The site on FliL, a flagellar protein from Gammaproteobacteria, posed a mixed chemical problem. A binder had to cover a greasy helix, follow a loop of small and polar residues, satisfy the exposed backbone of a strand edge and meet an acidic patch on a neighbouring helix. The structures and binding effects described here were all predicted by computation, and none was measured in an experiment.

Target sequence: MKTRFLRLASACALVITLVSSSPAFAQAKDNYAYIGVEPEIVTNYIGASARKLGYIRVTIELMINNVDQLEIAEHHMPLLRATAIEILGAQTGDKVKSLTGREEIRRAILTALQTLMKEETGSEVVKDVIFTKYLYQS

Starting minibinder, 92 residues: SPDMDALQRLLRQLERALREASPDDELEIAAYEIAIKATKTAIGMVRNAEEEEERLKRKWGGRHIRVALSDPEEAFVKAVIKAVSKILIILS

In the starting model, the binder's second and third helices lay along the target's hydrophobic helix, around Leu14, Val15 and Leu18. Its strand paired with target Tyr32 and Tyr34, while the end of its second helix faced target Glu71 and Glu74. Each variant was compared with its parent, the best design up to that point.

## Variant 1: W60K + A68L

W60K + A68L came out behind in the prediction and was dropped. In the parent, binder Trp60 rested against target Leu70, Glu71 and Glu74, while Ala68 on the binder strand paired with the backbone of target Tyr32 and touched Tyr34. The variant could not be placed reliably on the target, so neither the missing ring nor the bulkier strand residue could be singled out.

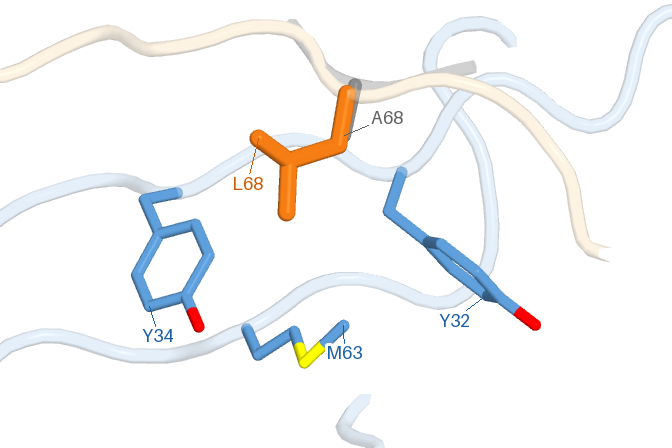
The A68L swap near target Tyr32, Tyr34 and Met63, with the old side chain in gray, the new one in orange and target residues in blue. These views use one predicted model apiece and draw its polar contacts as dashes; some don't hold up in repeat predictions, and the text doesn't count them.

## Variant 2: V67F + S92I

V67F + S92I was expected to reduce affinity, so the parent stayed. Binder Val67, on the strand, had touched target Asn31, and the binder's terminal Ser92 had hydrogen-bonded through its backbone to target Arg7. A phenyl ring may have crowded the strand, but there was no dependable model of the complex to check this against.

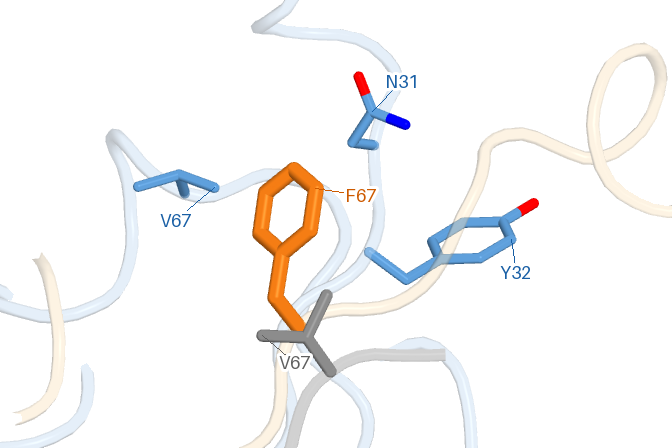
The binder's V67F swap beside target Asn31, Tyr32 and Val67.

## Variant 3: E52Q

E52Q gave a predicted gain and became the parent. Glu52, in the binder's second helix, had simply leaned on target Ala28. Gln52 kept that contact, hydrogen-bonded to the Ala28 backbone and to target Asn31, and reached target Val67. On the binder strand, Ile65 also picked up target Leu70, and Val67 met the target's own Val67. An amide can donate hydrogen bonds where a carboxylate cannot, which probably suited this loop.

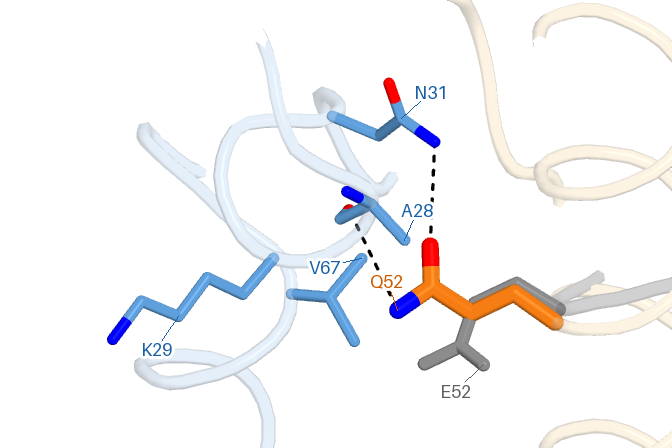
E52Q among target Ala28, Lys29, Asn31 and Val67.

## Variant 4: D71G

D71G produced a large predicted loss and was discarded. Asp71, at the start of the binder's third helix, had hydrogen-bonded to target Tyr32 and lain against it, whereas glycine held no lasting contact. The swap also removed a charge and made the backbone more flexible, so the missing contact was not necessarily the cause.

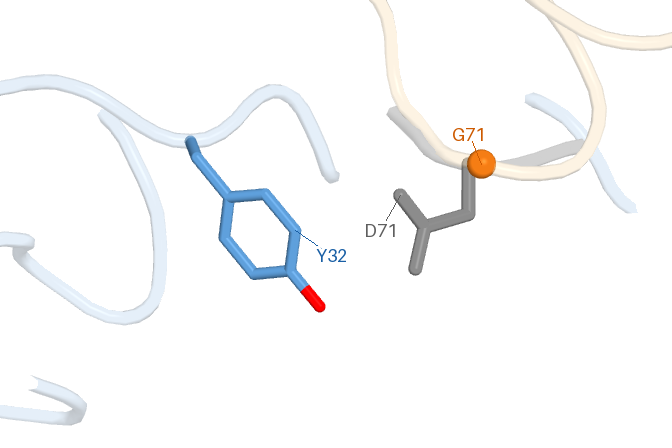
D71G next to target Tyr32.

## Variant 5: D71N

D71N scored far below the parent in the prediction, and aspartate stayed. Binder Asn71 preserved both the hydrogen bond and the packing with target Tyr32, although the distant bond from binder Ser92 to target Arg7 disappeared. These contacts did not explain so large a drop. Taken with the glycine result, it suggested that the carboxylate itself mattered.

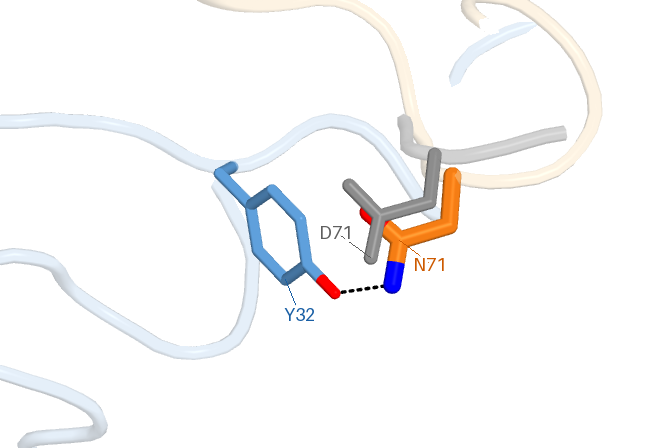
D71N alongside target Tyr32.

## Variant 6: A31I

A31I was expected to enhance affinity and was carried forward with E52Q. Ala31, in the binder's second helix, had only grazed target Val15. Isoleucine reached target Ala11, Cys12 and Val15, so the larger hydrocarbon side chain likely filled a gap against the nonpolar face of that helix.

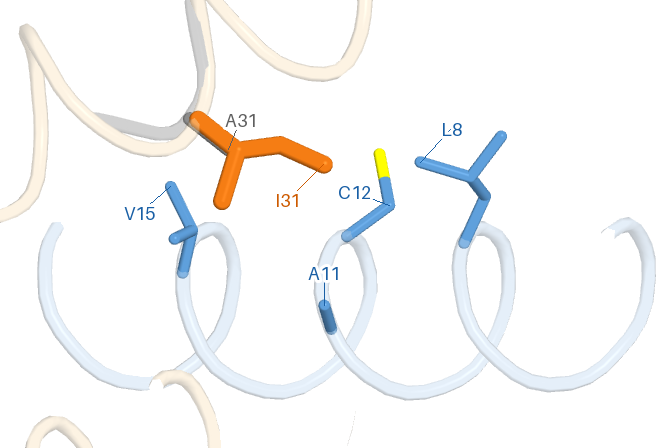
A31I facing target Leu8, Ala11, Cys12 and Val15.

## Variant 7: I65Q + A68L

With I65Q + A68L, the design was expected to be a much weaker binder and was set aside. Both swaps fell on the binder strand, where Ile65 had contacted target Leu70 and Ala68 had paired with target Tyr32. No trustworthy bound arrangement emerged. A68L had now appeared in two losing variants, but never alone, and making position 65 polar could also have been costly.

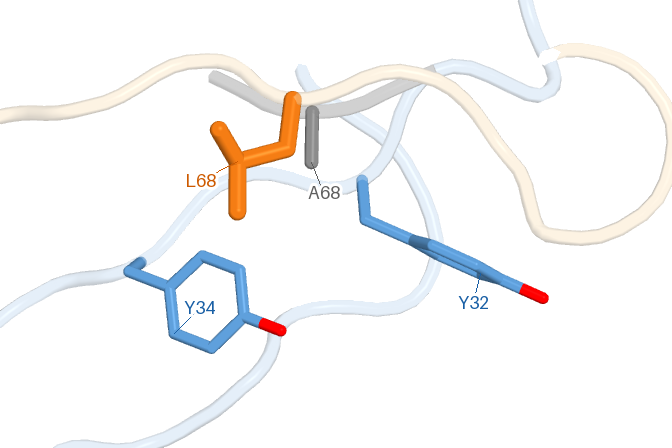
A68L with target Tyr32 and Tyr34.

## Variant 8: E73F + I90L

E73F + I90L came out ahead in the prediction, and both swaps joined the parent. They sat at opposite ends of the binder's third helix. Glu73 had hardly reached target Pro23 and Asn31, whereas Phe73 spread across target Pro23, Ala26, Gln27 and Ala28. Binder Leu90 lacked the backbone hydrogen bond that Ile90 had made to target Arg7, but it packed against Arg7, Ser10 and Ala11. Broader nonpolar coverage was a plausible reason for the gain, though the credit could not be divided between the swaps.

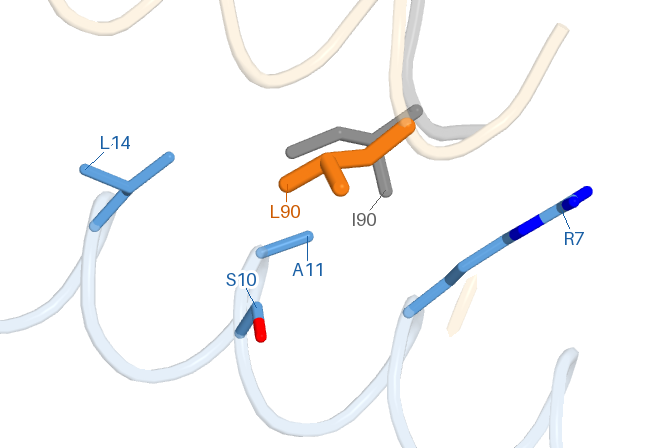
I90L against target Arg7, Ser10, Ala11 and Leu14.

## Variant 9: I65F

I65F brought a predicted loss and was not kept. The ring on the binder strand retained target Leu70 and added Ile35. Nearby, however, binder Leu56 lost target Val67, and binder Trp60 lost target Glu74. The extra bulk seemed to gain local contact at the expense of the neighbouring helix's fit.

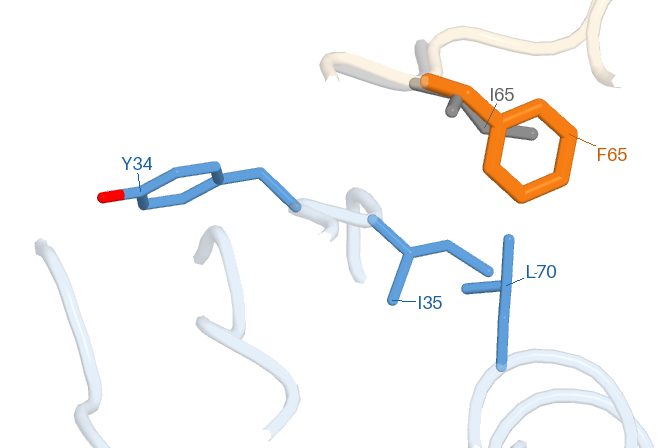
I65F near target Tyr34, Ile35 and Leu70.

## Variant 10: A68G

A68G left predicted affinity essentially unchanged, so the parent kept alanine. Binder Gly68 made the same backbone hydrogen bond with target Tyr32. This implied that the position worked through its main chain and that the methyl group added little.

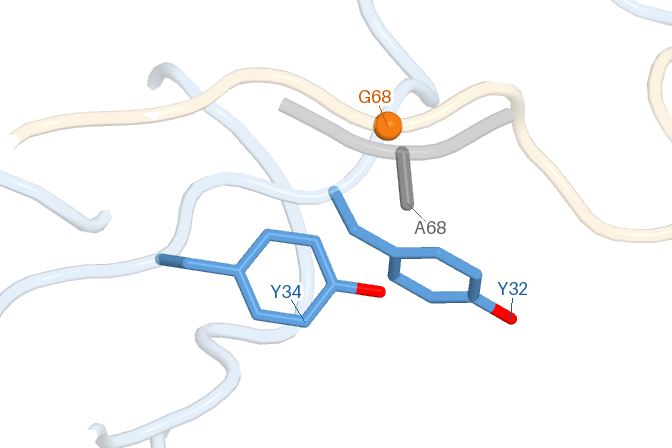
A68G beside target Tyr32 and Tyr34.

## Variant 11: W60M + K86L

W60M + K86L came out level with the parent in the prediction and was not adopted. Binder Met60 covered target Glu71 and Glu74, as tryptophan had, and also touched Leu70. In the third helix, binder Leu86 lay on target Leu14 just as lysine had. Both positions apparently supplied nonpolar surface that other side chains could provide, although opposing effects might have cancelled.

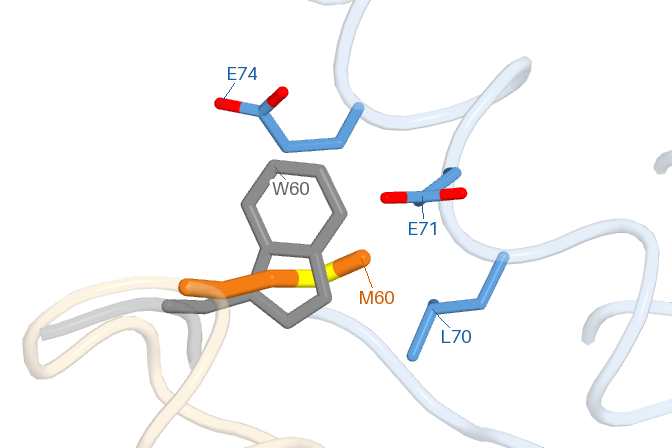
W60M facing target Leu70, Glu71 and Glu74.

## Variant 12: A68P

A68P was expected to reduce affinity sharply and was rejected. Proline touched target Tyr34, but the backbone bond to Tyr32 was gone. Binder Gln52 also lost its bond to the target Ala28 backbone, while binder Ile65 and Ser70 parted from target Leu70 and Asp30, respectively. Unlike alanine and glycine, proline has no backbone NH to donate, so it probably disrupted the strand pairing and shifted the surrounding interface.

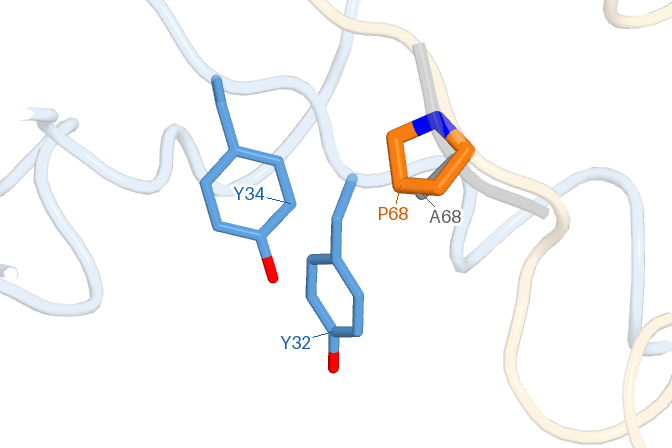
A68P next to target Tyr32 and Tyr34.

## Variant 13: A79Y + I87L

A79Y + I87L made no appreciable difference to the prediction, and the parent stood. In the binder's third helix, Ala79 had only brushed target Leu18 and Ser21. Tyrosine packed against both and against Thr17, to which it also hydrogen-bonded, and binder Ala38 gained target Leu18. In exchange, binder Leu87 kept target Leu14 but lost Ala11, and binder Ala83, Leu90 and Leu91 each gave up some packing on the same target helix. Contact seemed to have been redistributed without net benefit.

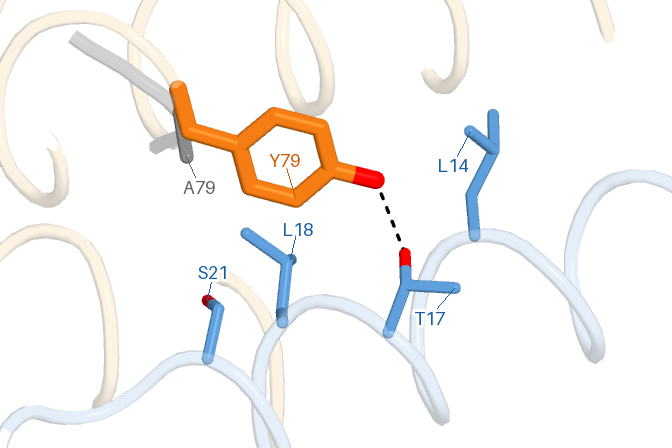
A79Y among target Leu14, Thr17, Leu18 and Ser21.

## Variant 14: F76R + V84F

The prediction put F76R + V84F behind the parent, and neither swap was retained. Phe76, in the binder's third helix, had covered target Ser21, Ser22 and Pro23. Arginine instead hydrogen-bonded to Ser22 and the backbone of Leu18, and both it and binder Phe84 packed against that leucine, which Val84 had scarcely reached. Binder Arg63 gained target Ile35, but binder Met45 lost target Pro23, and binder Ala83 lost target Leu14 and Leu18. Uncovering the proline or crowding the helix could each have been responsible.

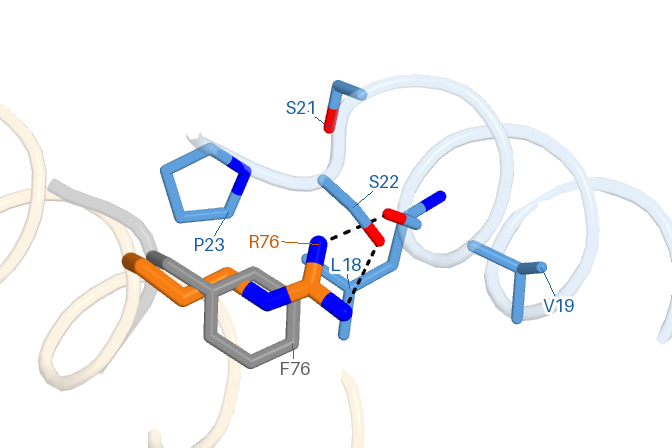
F76R near target Leu18, Val19, Ser21, Ser22 and Pro23.

## Variant 15: Q52V

The Q52V variant was expected to be a weaker binder, so glutamine remained. Binder Val52 made only glancing contact with target Val67, and the hydrogen bonds to target Ala28 and Asn31 vanished. With both glutamate and valine trailing glutamine, the position appeared to need reach together with a hydrogen-bond donor.

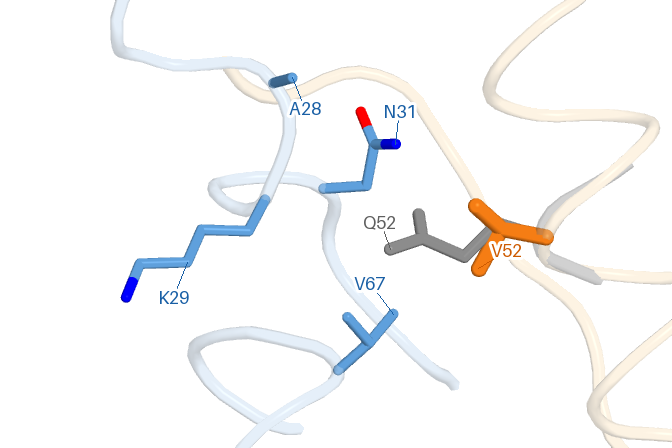
Q52V with target Ala28, Lys29, Asn31 and Val67.

## Variant 16: A83M

A83M was predicted to be neutral and was left out. Ala83, in the binder's third helix, had touched target Leu14 and Leu18, whereas methionine touched Thr17 and Leu18. Binder Ala38 and Ile87 gained target Leu18 and Val15, respectively. There seemed to be room for a flexible side chain here, but little reward for it.

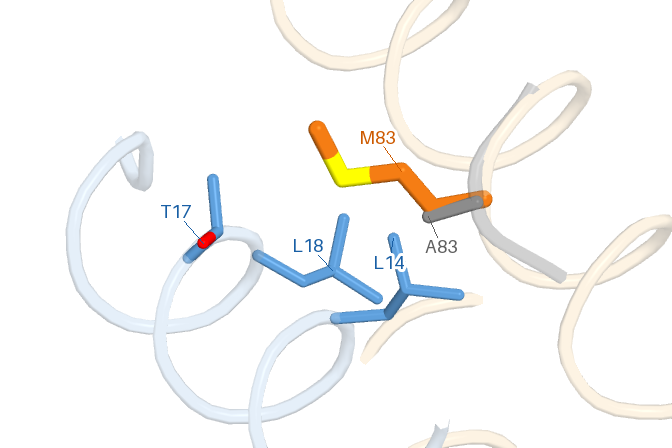
A83M against target Leu14, Thr17 and Leu18.

## Variant 17: A49S

A49S scored about even with the parent in the prediction and was not carried forward. At this position in the binder's second helix, alanine and serine both merely skimmed target Asn31. The added hydroxyl found no hydrogen-bond partner on the target, consistent with the lack of change.

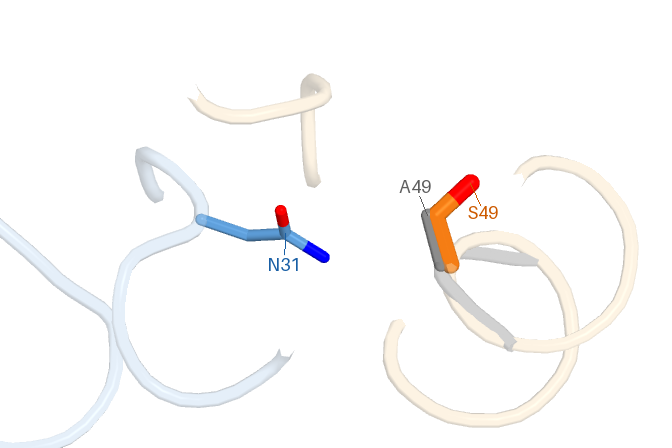
A49S beside target Asn31.

## The best design and what the site favored

The best design carried E52Q + A31I + E73F + I90L. It came out far ahead of the start in the prediction, with a confidently modelled interface.

Final sequence: SPDMDALQRLLRQLERALREASPDDELEIAIYEIAIKATKTAIGMVRNAEEQEERLKRKWGGRHIRVALSDPFEAFVKAVIKAVSKILILLS

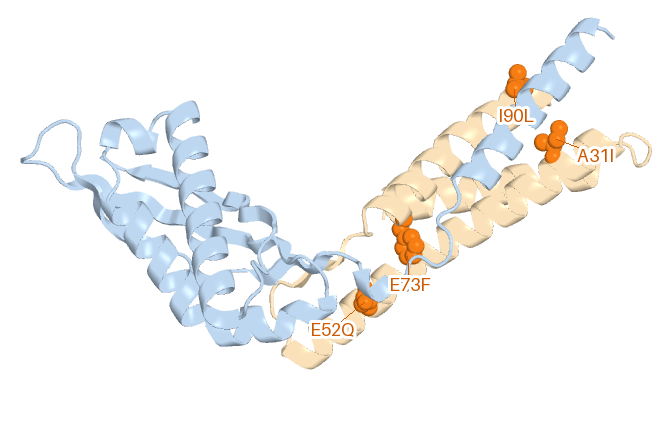
The whole final complex, with the target in pale blue, the binder in pale orange and side chains that differ from the start as orange spheres.

Along the target's hydrophobic helix and the loop after it, the predictions favored nonpolar coverage: isoleucine at binder position 31, and Phe73 with Leu90, which were tested only together. Binder Phe76 covered target Pro23 in the best design, and exchanging it for arginine alongside V84F was unfavorable. Larger residues at binder positions 79 and 83 brought no evident benefit, and positions 60 and 86 tolerated methionine and leucine as a pair.

The polar part of the site was more exacting. The predictions favored glutamine at binder position 52, bonding to target Ala28 and Asn31, and aspartate at 71 against target Tyr32, where even asparagine was a poor substitute. On the binder strand, they favored isoleucine at 65 and a small residue with a free backbone NH at 68. They argued against proline at 68 and phenylalanine at 65 and, less certainly because those swaps came in pairs, against added bulk at 67 or 68.